The target was the TGS domain of GTP-binding protein 1 from Schizosaccharomyces pombe.

Target sequence: NLYRIYTKRKGEMPDFSEALIVRKGSTIEQVCNRIHRTLAEQLKYALVWGTSAKHSPQVVGLNHRVEEGDVVTIVT

Starting minibinder, 87 residues: MSERQKLLERHYKLVNLIAPELSKLISDASDNEFTRVIAEIADLLYDEVMANGRLPKRVKYNIKYISKSGEKKEVDLDFEYDESDLN

Computed backbone of the complex, before any changes:
């Protein structure tokens, strides 16, 4: 099962034209690794909007599991 | 898990514990303004973890934001919590 995850820069609209495709059960760490090899180790926190978030946005770390359609901002 | 990583997990929990009170306190803020403010608090707490190896027992922060109507507003967050709430 594959999920579509969208990214946005802080203060910008999400880029819905280019989804990041990840496997069901993927974590923020794995999302970071799909973007750039050093991003996970630089992470301060991520902001998540969508089904995986208990409130909008939710502040999460590397172990947070994403869900279909989530929008993610990586803060380093 | 390292001690720093354990503190970062507690940092995320604290920010998320603050979020409902913040939502009430700046209920007239746009979603973008709310996001900016929650990120400011997250940055503050990250800096405490990285600099001091601890979270504050009480979070005090003067919030300046712009309401949905464009009015510049200022409120004080003064959030006290029990450390057991972060477990």
């Amino acid at each position: 099962n594959l999920y579509r995850i969208y990214t946005k820069r802080k203060g910008e609209m999400p880029d819905f034209s280019e989804a990041l495709i990840v496997r069901k059960g993927s974590t923020i760490e794995q999302v970071c690794n799909r973007i750039h090899r050093t991003l996970a180790e630089q992470l301060k926190y991520a902001l998540v909007w969508g089904t995986s978030a208990k409130h909008s946005p939710q502040v999460v770390g590397l172990n947070h599991r994403v869900e279909e359609g989530d929008v993610v901002t990586i803060v380093t | 898990m390292s001690e720093r990583q354990k503190l970062l997990e507690r940092h995320y929990k604290l920010v998320n514990l603050i979020a409902p009170e913040l939502s009430k306190l700046i209920s007239d803020a746009s979603d973008n303004e709310f996001t900016r403010v929650i990120a400011e608090i997250a940055d503050l707490l990250y800096d405490e973890v990285m600099a001091n190896g601890r979270l504050p027992k009480r979070v005090k922060y003067n919030i300046k934001y712009i309401s949905k109507s464009g009015e510049k507003k200022e409120v004080d967050l003064d959030f006290e919590y029990d450390e057991s709430d972060l477990n």

The site comprised target strand residues, including Lys44, Tyr45, Leu47, Trp49, Val59 and Val60, and loop residues such as Lys10, His55, Pro57 and Gly61. The starting binder met it with Tyr12, Val15 and Asn16 of helix 1, and Phe34, Thr35, Ala39, Ala42, Asp43 and Tyr46 of helix 2.

All structures were modelled and all binding effects predicted from them, not measured. Each trial mutated the best design so far, the incumbent, and was compared with it.

## Trial 1

Ala39→Glu, Arg54→Ala and Lys72→Glu were predicted to be advantageous and were carried forward. Glu39 kept alanine's backbone hydrogen bond to target Tyr45, and its longer side chain reached target Lys10 and Leu47. An acidic group near that lysine plausibly helped. Binder positions 54 and 72 made no lasting contact, though this trial isolated none of the mutations.

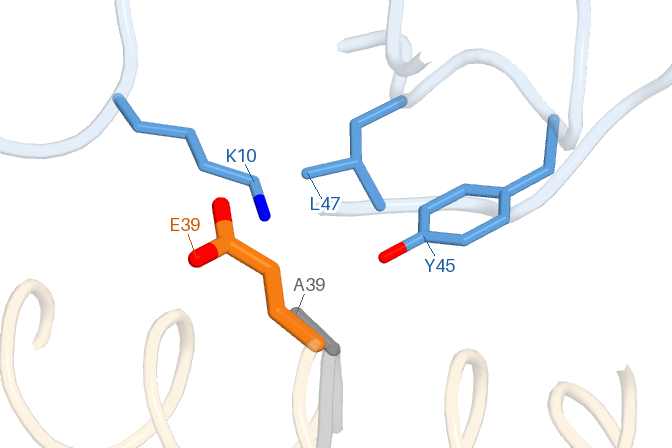
Ala39→Glu near target Lys10, Tyr45 and Leu47, with the old side chain gray, the new one orange and target residues blue. The close-ups each come from a single predicted structure, whose polar contacts are dashed; some don't hold up in repeat predictions, and the text doesn't count them.

## Trial 2

With Gln5→Glu, Val59→Met and Glu71→Lys in the binder, predicted binding was weaker, and the incumbent stayed. None of these positions engaged the target before or after. Target Lys10, which formed a salt bridge with binder Asp43 in the incumbent, switched to Glu39, but whether that caused the decline was unclear.

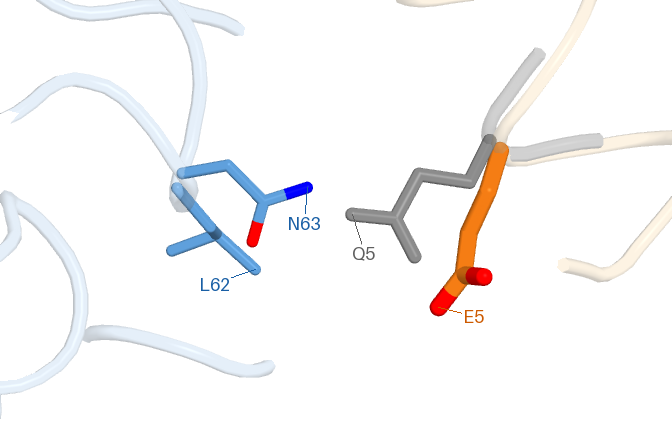
Gln5→Glu, shown with target Leu62 and Asn63.

## Trial 3

Gln5→Asn lowered predicted affinity slightly and was dropped. Neither amide held a steady contact from this helix 1 position, so the contacts offered no explanation.

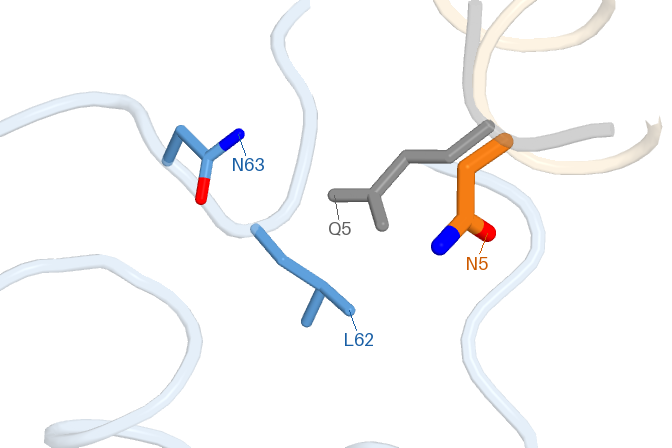
Gln5→Asn, shown with target Leu62 and Asn63.

## Trial 4

Ser23→Met, Asp31→Glu and Phe34→Leu were predicted to be tolerated, without displacing the incumbent. Leu34 gave up the phenyl ring's packing against target Pro57 and only grazed Ser56. Binder Ile38 met Pro57 instead and Met23 reached target His55, perhaps compensating, while position 31 stayed unengaged. The salt bridge from target Lys10 again moved from binder Asp43 to Glu39, here with no net cost.

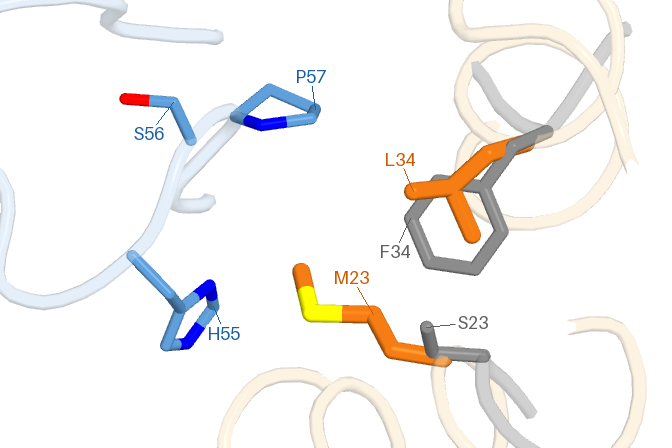
Phe34→Leu and Ser23→Met with target His55, Ser56 and Pro57.

## Trial 5

The design carrying Glu48→Tyr and Phe79→Tyr was predicted to bind slightly better and became the incumbent. Neither position, in helix 2 and strand 2 respectively, had a stable target contact in either form, leaving the small gain unexplained.

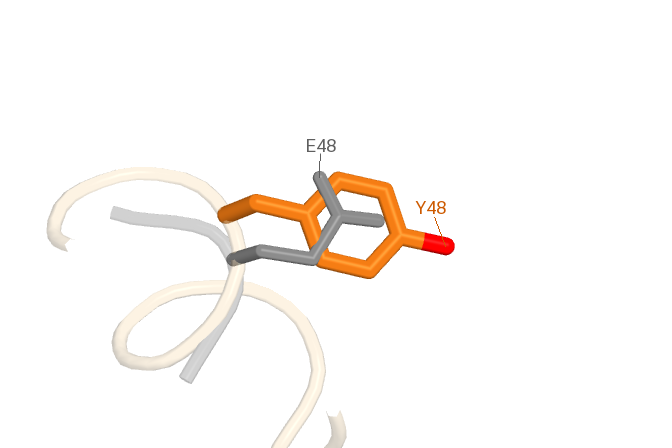
Glu48→Tyr, with no target residue near enough to draw.

## Trial 6

Pro20→Asn and Ile66→Thr left predicted binding about the same and were not kept. Removing a proline can relax a helix, but neither this helix 1 position nor position 66 in strand 1 engaged the target, before or after.

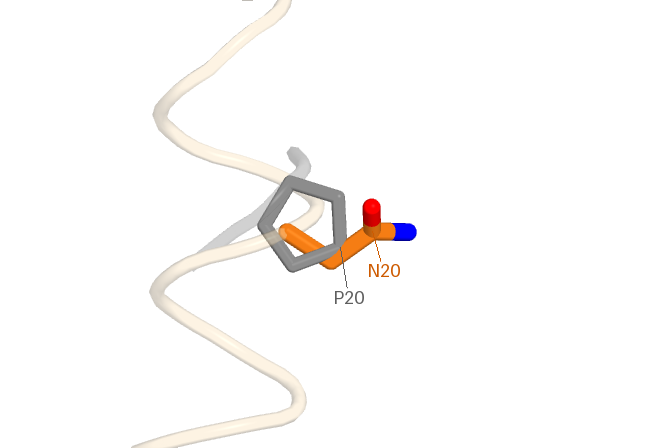
Pro20→Asn, with no target residue in drawing range.

## Trial 7

Predicted affinity fell sharply with Glu39→Ala and Glu40→Gln, and both were discarded. Ala39 retained the backbone hydrogen bond to target Tyr45 but no longer reached Lys10 or Leu47. Binder Asp43 also lost its salt bridge, and Asn16 its packing against target His55 and Val59. Position 40 had no steady contact, making truncation at 39 the likelier cause, although both mutations removed negative charge.

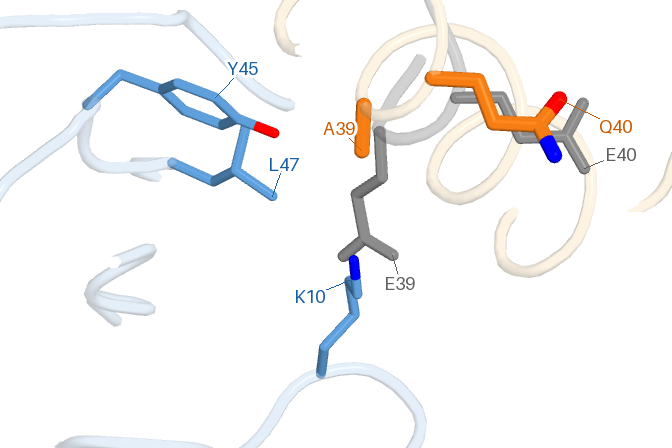
Glu39→Ala and Glu40→Gln with target Lys10, Tyr45 and Leu47.

## Trial 8

Asn16→Thr and Asp43→Trp were predicted to be severely damaging, so the incumbent stood. Asn16 had rested against target His55 and Val59 and hydrogen-bonded to the Val59 backbone. Asp43 had paired with target Lys10, and had both packed against and hydrogen-bonded to Tyr45. The variant could not be placed reliably, so its contacts were unknown. A shorter, branched threonine and a bulky, uncharged tryptophan could each have disrupted those polar interactions.

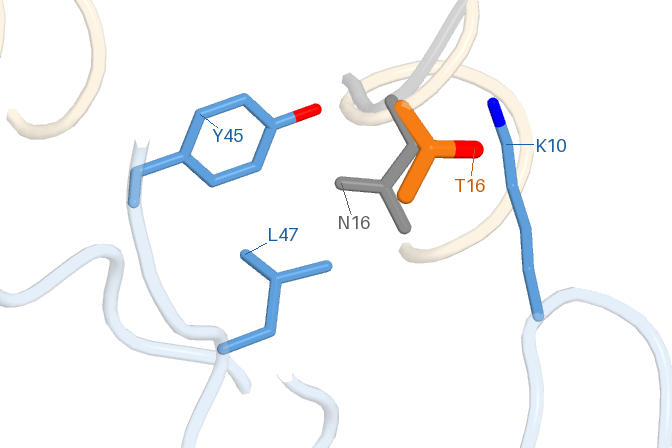
Asn16→Thr, with the old binder superimposed on the new pose and target Lys10, Tyr45 and Leu47 drawn.

## Trial 9

Tyr46→Gln made predicted binding much weaker and was rejected. Glutamine still lay against target Lys44, suggesting that the broad aromatic face, well suited to lysine's long side chain, mattered more than contact alone. The interface also shifted: binder Asn16 lost its packing against target Val59 and hydrogen-bonded to His55, while binder Ala19 met His55 and Thr35 met target Pro57.

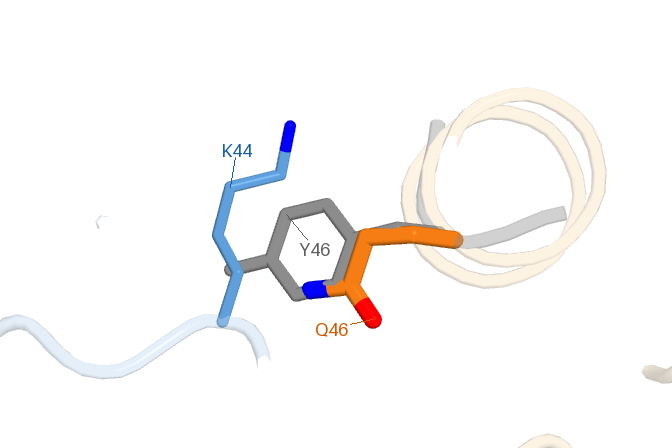
Tyr46→Gln beside target Lys44.

## Trial 10

Asn62→Lys in binder strand 1 was predicted to be neutral, and the incumbent remained. Neither the amide nor the new positive charge found a steady partner on the target.

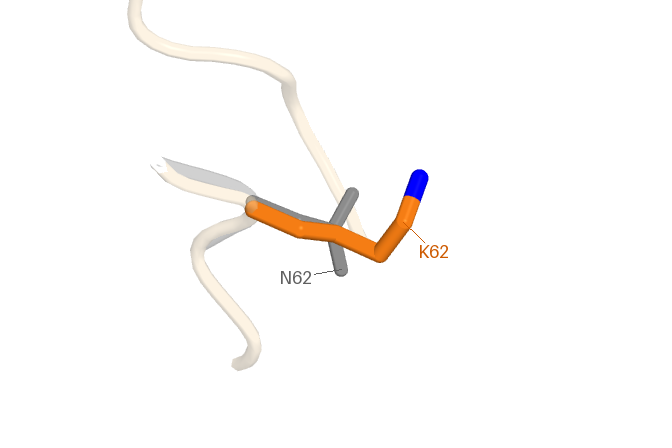
Asn62→Lys, with no target residue close enough to show.

## Trial 11

With Glu39→Ala and Asn62→Arg, the design was predicted to bind worse and was set aside. Position 62 stayed out of contact. Ala39 again lost the packing against target Lys10 and Leu47, and binder Asp43 again lost its salt bridge, though Thr35 gained target Pro57. Because Glu40 was intact this time, the result strengthened the inference that Glu39 supported the interactions around Lys10.

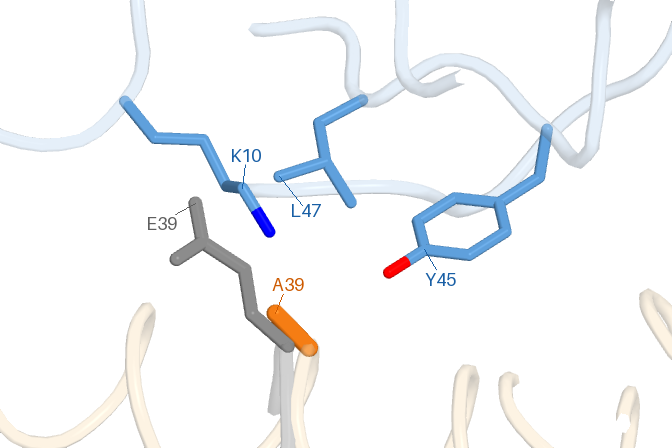
Glu39→Ala with target Lys10, Tyr45 and Leu47.

## Trial 12

Phe34→Asn, Asp43→Leu and Tyr46→Gln caused a large fall in predicted affinity and were not retained. Asn34 left target Pro57 and only brushed His55. Leu43 still packed against target Tyr45 but could form neither aspartate's hydrogen bond nor its salt bridge, and Gln46 merely grazed target Lys44 and Tyr45. Contacts also rearranged at binder Asn16, Ser23 and Thr35. Since Tyr46→Gln had been very costly alone, the other mutations' shares could not be judged.

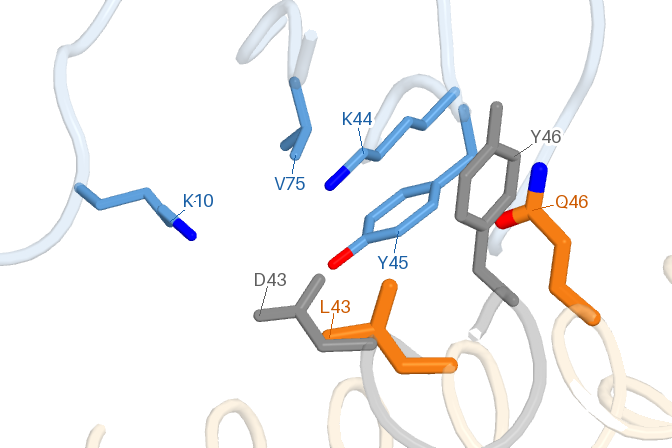
Asp43→Leu and Tyr46→Gln with target Lys10, Lys44, Tyr45 and Val75.

## Trial 13

His11→Met raised predicted affinity and entered the incumbent. The helix 1 histidine had only skimmed target Tyr45, and methionine made no persistent contact, so no new interaction explained the gain. Methionine may have suited the helix or the binder's internal packing better.

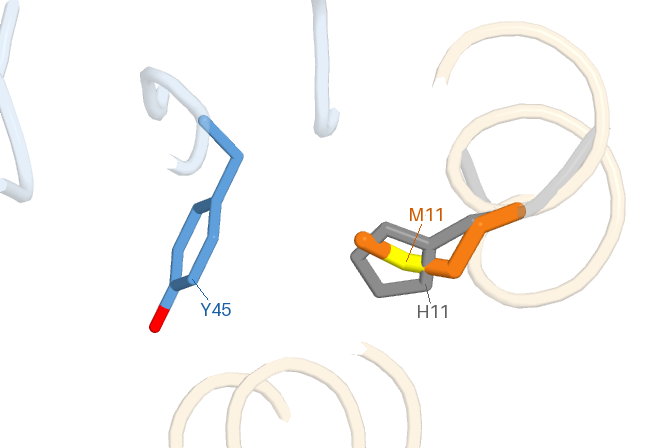
His11→Met, shown with target Tyr45.

## Trial 14

Glu21→Lys and Glu40→Gln were predicted to be tolerated but offered no gain and were not adopted. Both helical positions remained without steady target contacts. This further suggested that Glu40→Gln had not been the main problem in trial 7.

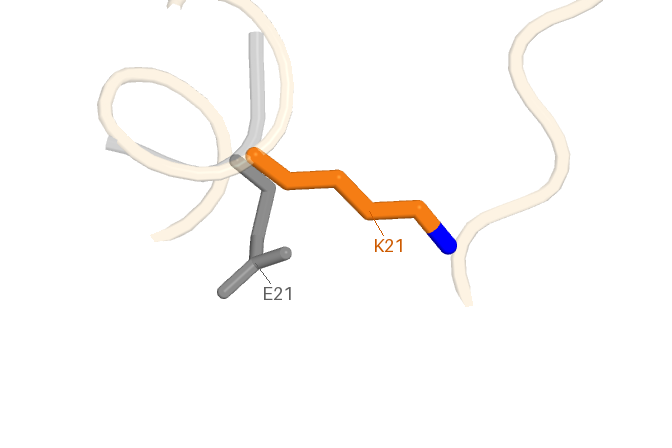
Glu21→Lys, with no target residue near enough to draw.

## Trial 15

After Thr35→Ile, predicted binding was essentially unchanged, as was the incumbent. Isoleucine preserved the packing against target Trp49 and added Pro57, but binder Phe34 lost its own contact with that proline. The hydrophobic gain and loss may have cancelled.

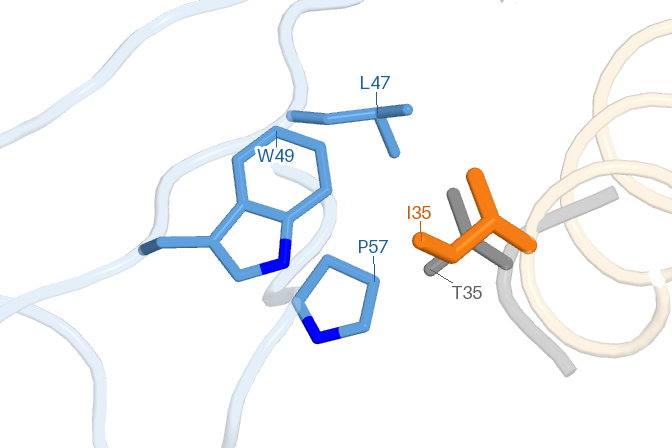
Thr35→Ile with target Leu47, Trp49 and Pro57.

## Trial 16

Asn32→Gln, Asn62→Lys and Glu72→Lys left predicted affinity level and were not carried forward. The longer amide at previously unengaged position 32 hydrogen-bonded to the backbone of target Gly11, while binder positions 62 and 72 stayed uninvolved. The new bond may have done little more than replace one with water.

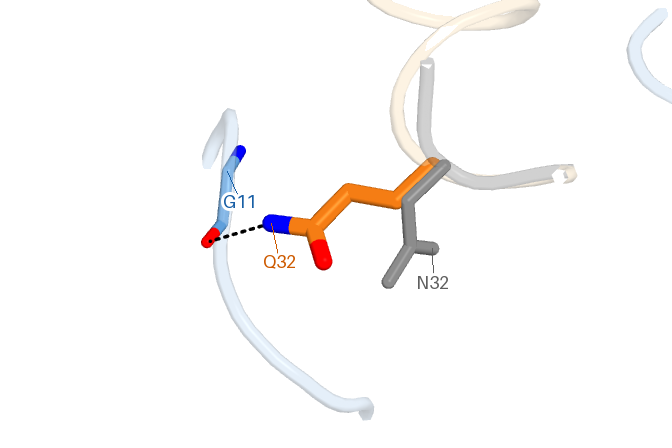
Asn32→Gln beside target Gly11.

## Trial 17

The variant with Met1→Thr and Tyr12→Ile was predicted to bind far worse and was rejected. Ile12 still touched target Tyr45, Val59 and Val60, but lost tyrosine's hydrogen bond to the Lys44 backbone and its packing against Lys44 and Gly61. Binder Asn16 and Asp43 also lost packing, and new contacts from Glu9, Thr35 and Glu39 did not compensate. Met1 had only brushed target Asn63, so losing Tyr12 was the more probable cause.

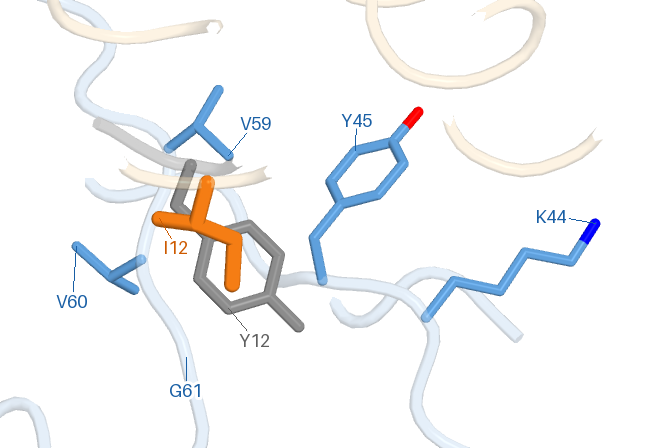
Tyr12→Ile with target Lys44, Tyr45, Val59, Val60 and Gly61.

## Final design

The best design came from trial 13, and its predicted binding was far stronger than at the start. It carried His11→Met, Ala39→Glu, Glu48→Tyr, Arg54→Ala, Lys72→Glu and Phe79→Tyr, and its interface was modelled with confidence.

Final sequence: MSERQKLLERMYKLVNLIAPELSKLISDASDNEFTRVIEEIADLLYDYVMANGALPKRVKYNIKYISKSGEEKEVDLDYEYDESDLN

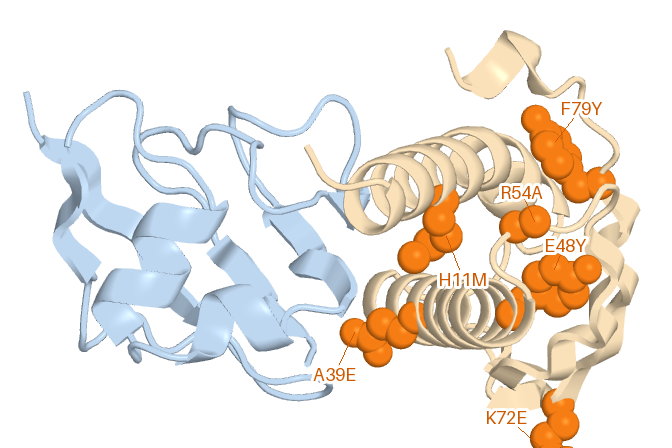
The final complex, with the target pale blue, the binder pale orange and side chains differing from the start as orange spheres.

The predictions favored two helices gathered around target Tyr45. On helix 1, they favored a tyrosine at 12 that hydrogen-bonded to the target Lys44 backbone and an asparagine at 16 that did the same at Val59. Methionine was preferred to histidine at 11, despite making no steady contact. On helix 2, they favored a long acidic side chain at 39 against target Lys10 and Leu47, an aspartate at 43 linking Lys10 and Tyr45, and an aromatic ring at 46 against Lys44. Binder Val15 and Ala42 supplied small hydrophobic contacts but were never varied, while positions 34 and 35 accepted hydrophobic replacements near target Pro57 and Trp49.

The predictions argued against replacing Tyr46 with glutamine and, from combined mutations only, against shortening Glu39 or removing the native hydrogen-bonding groups at 12, 16 and 43. Extra contacts at target His55 or Gly11 brought no evident predicted benefit.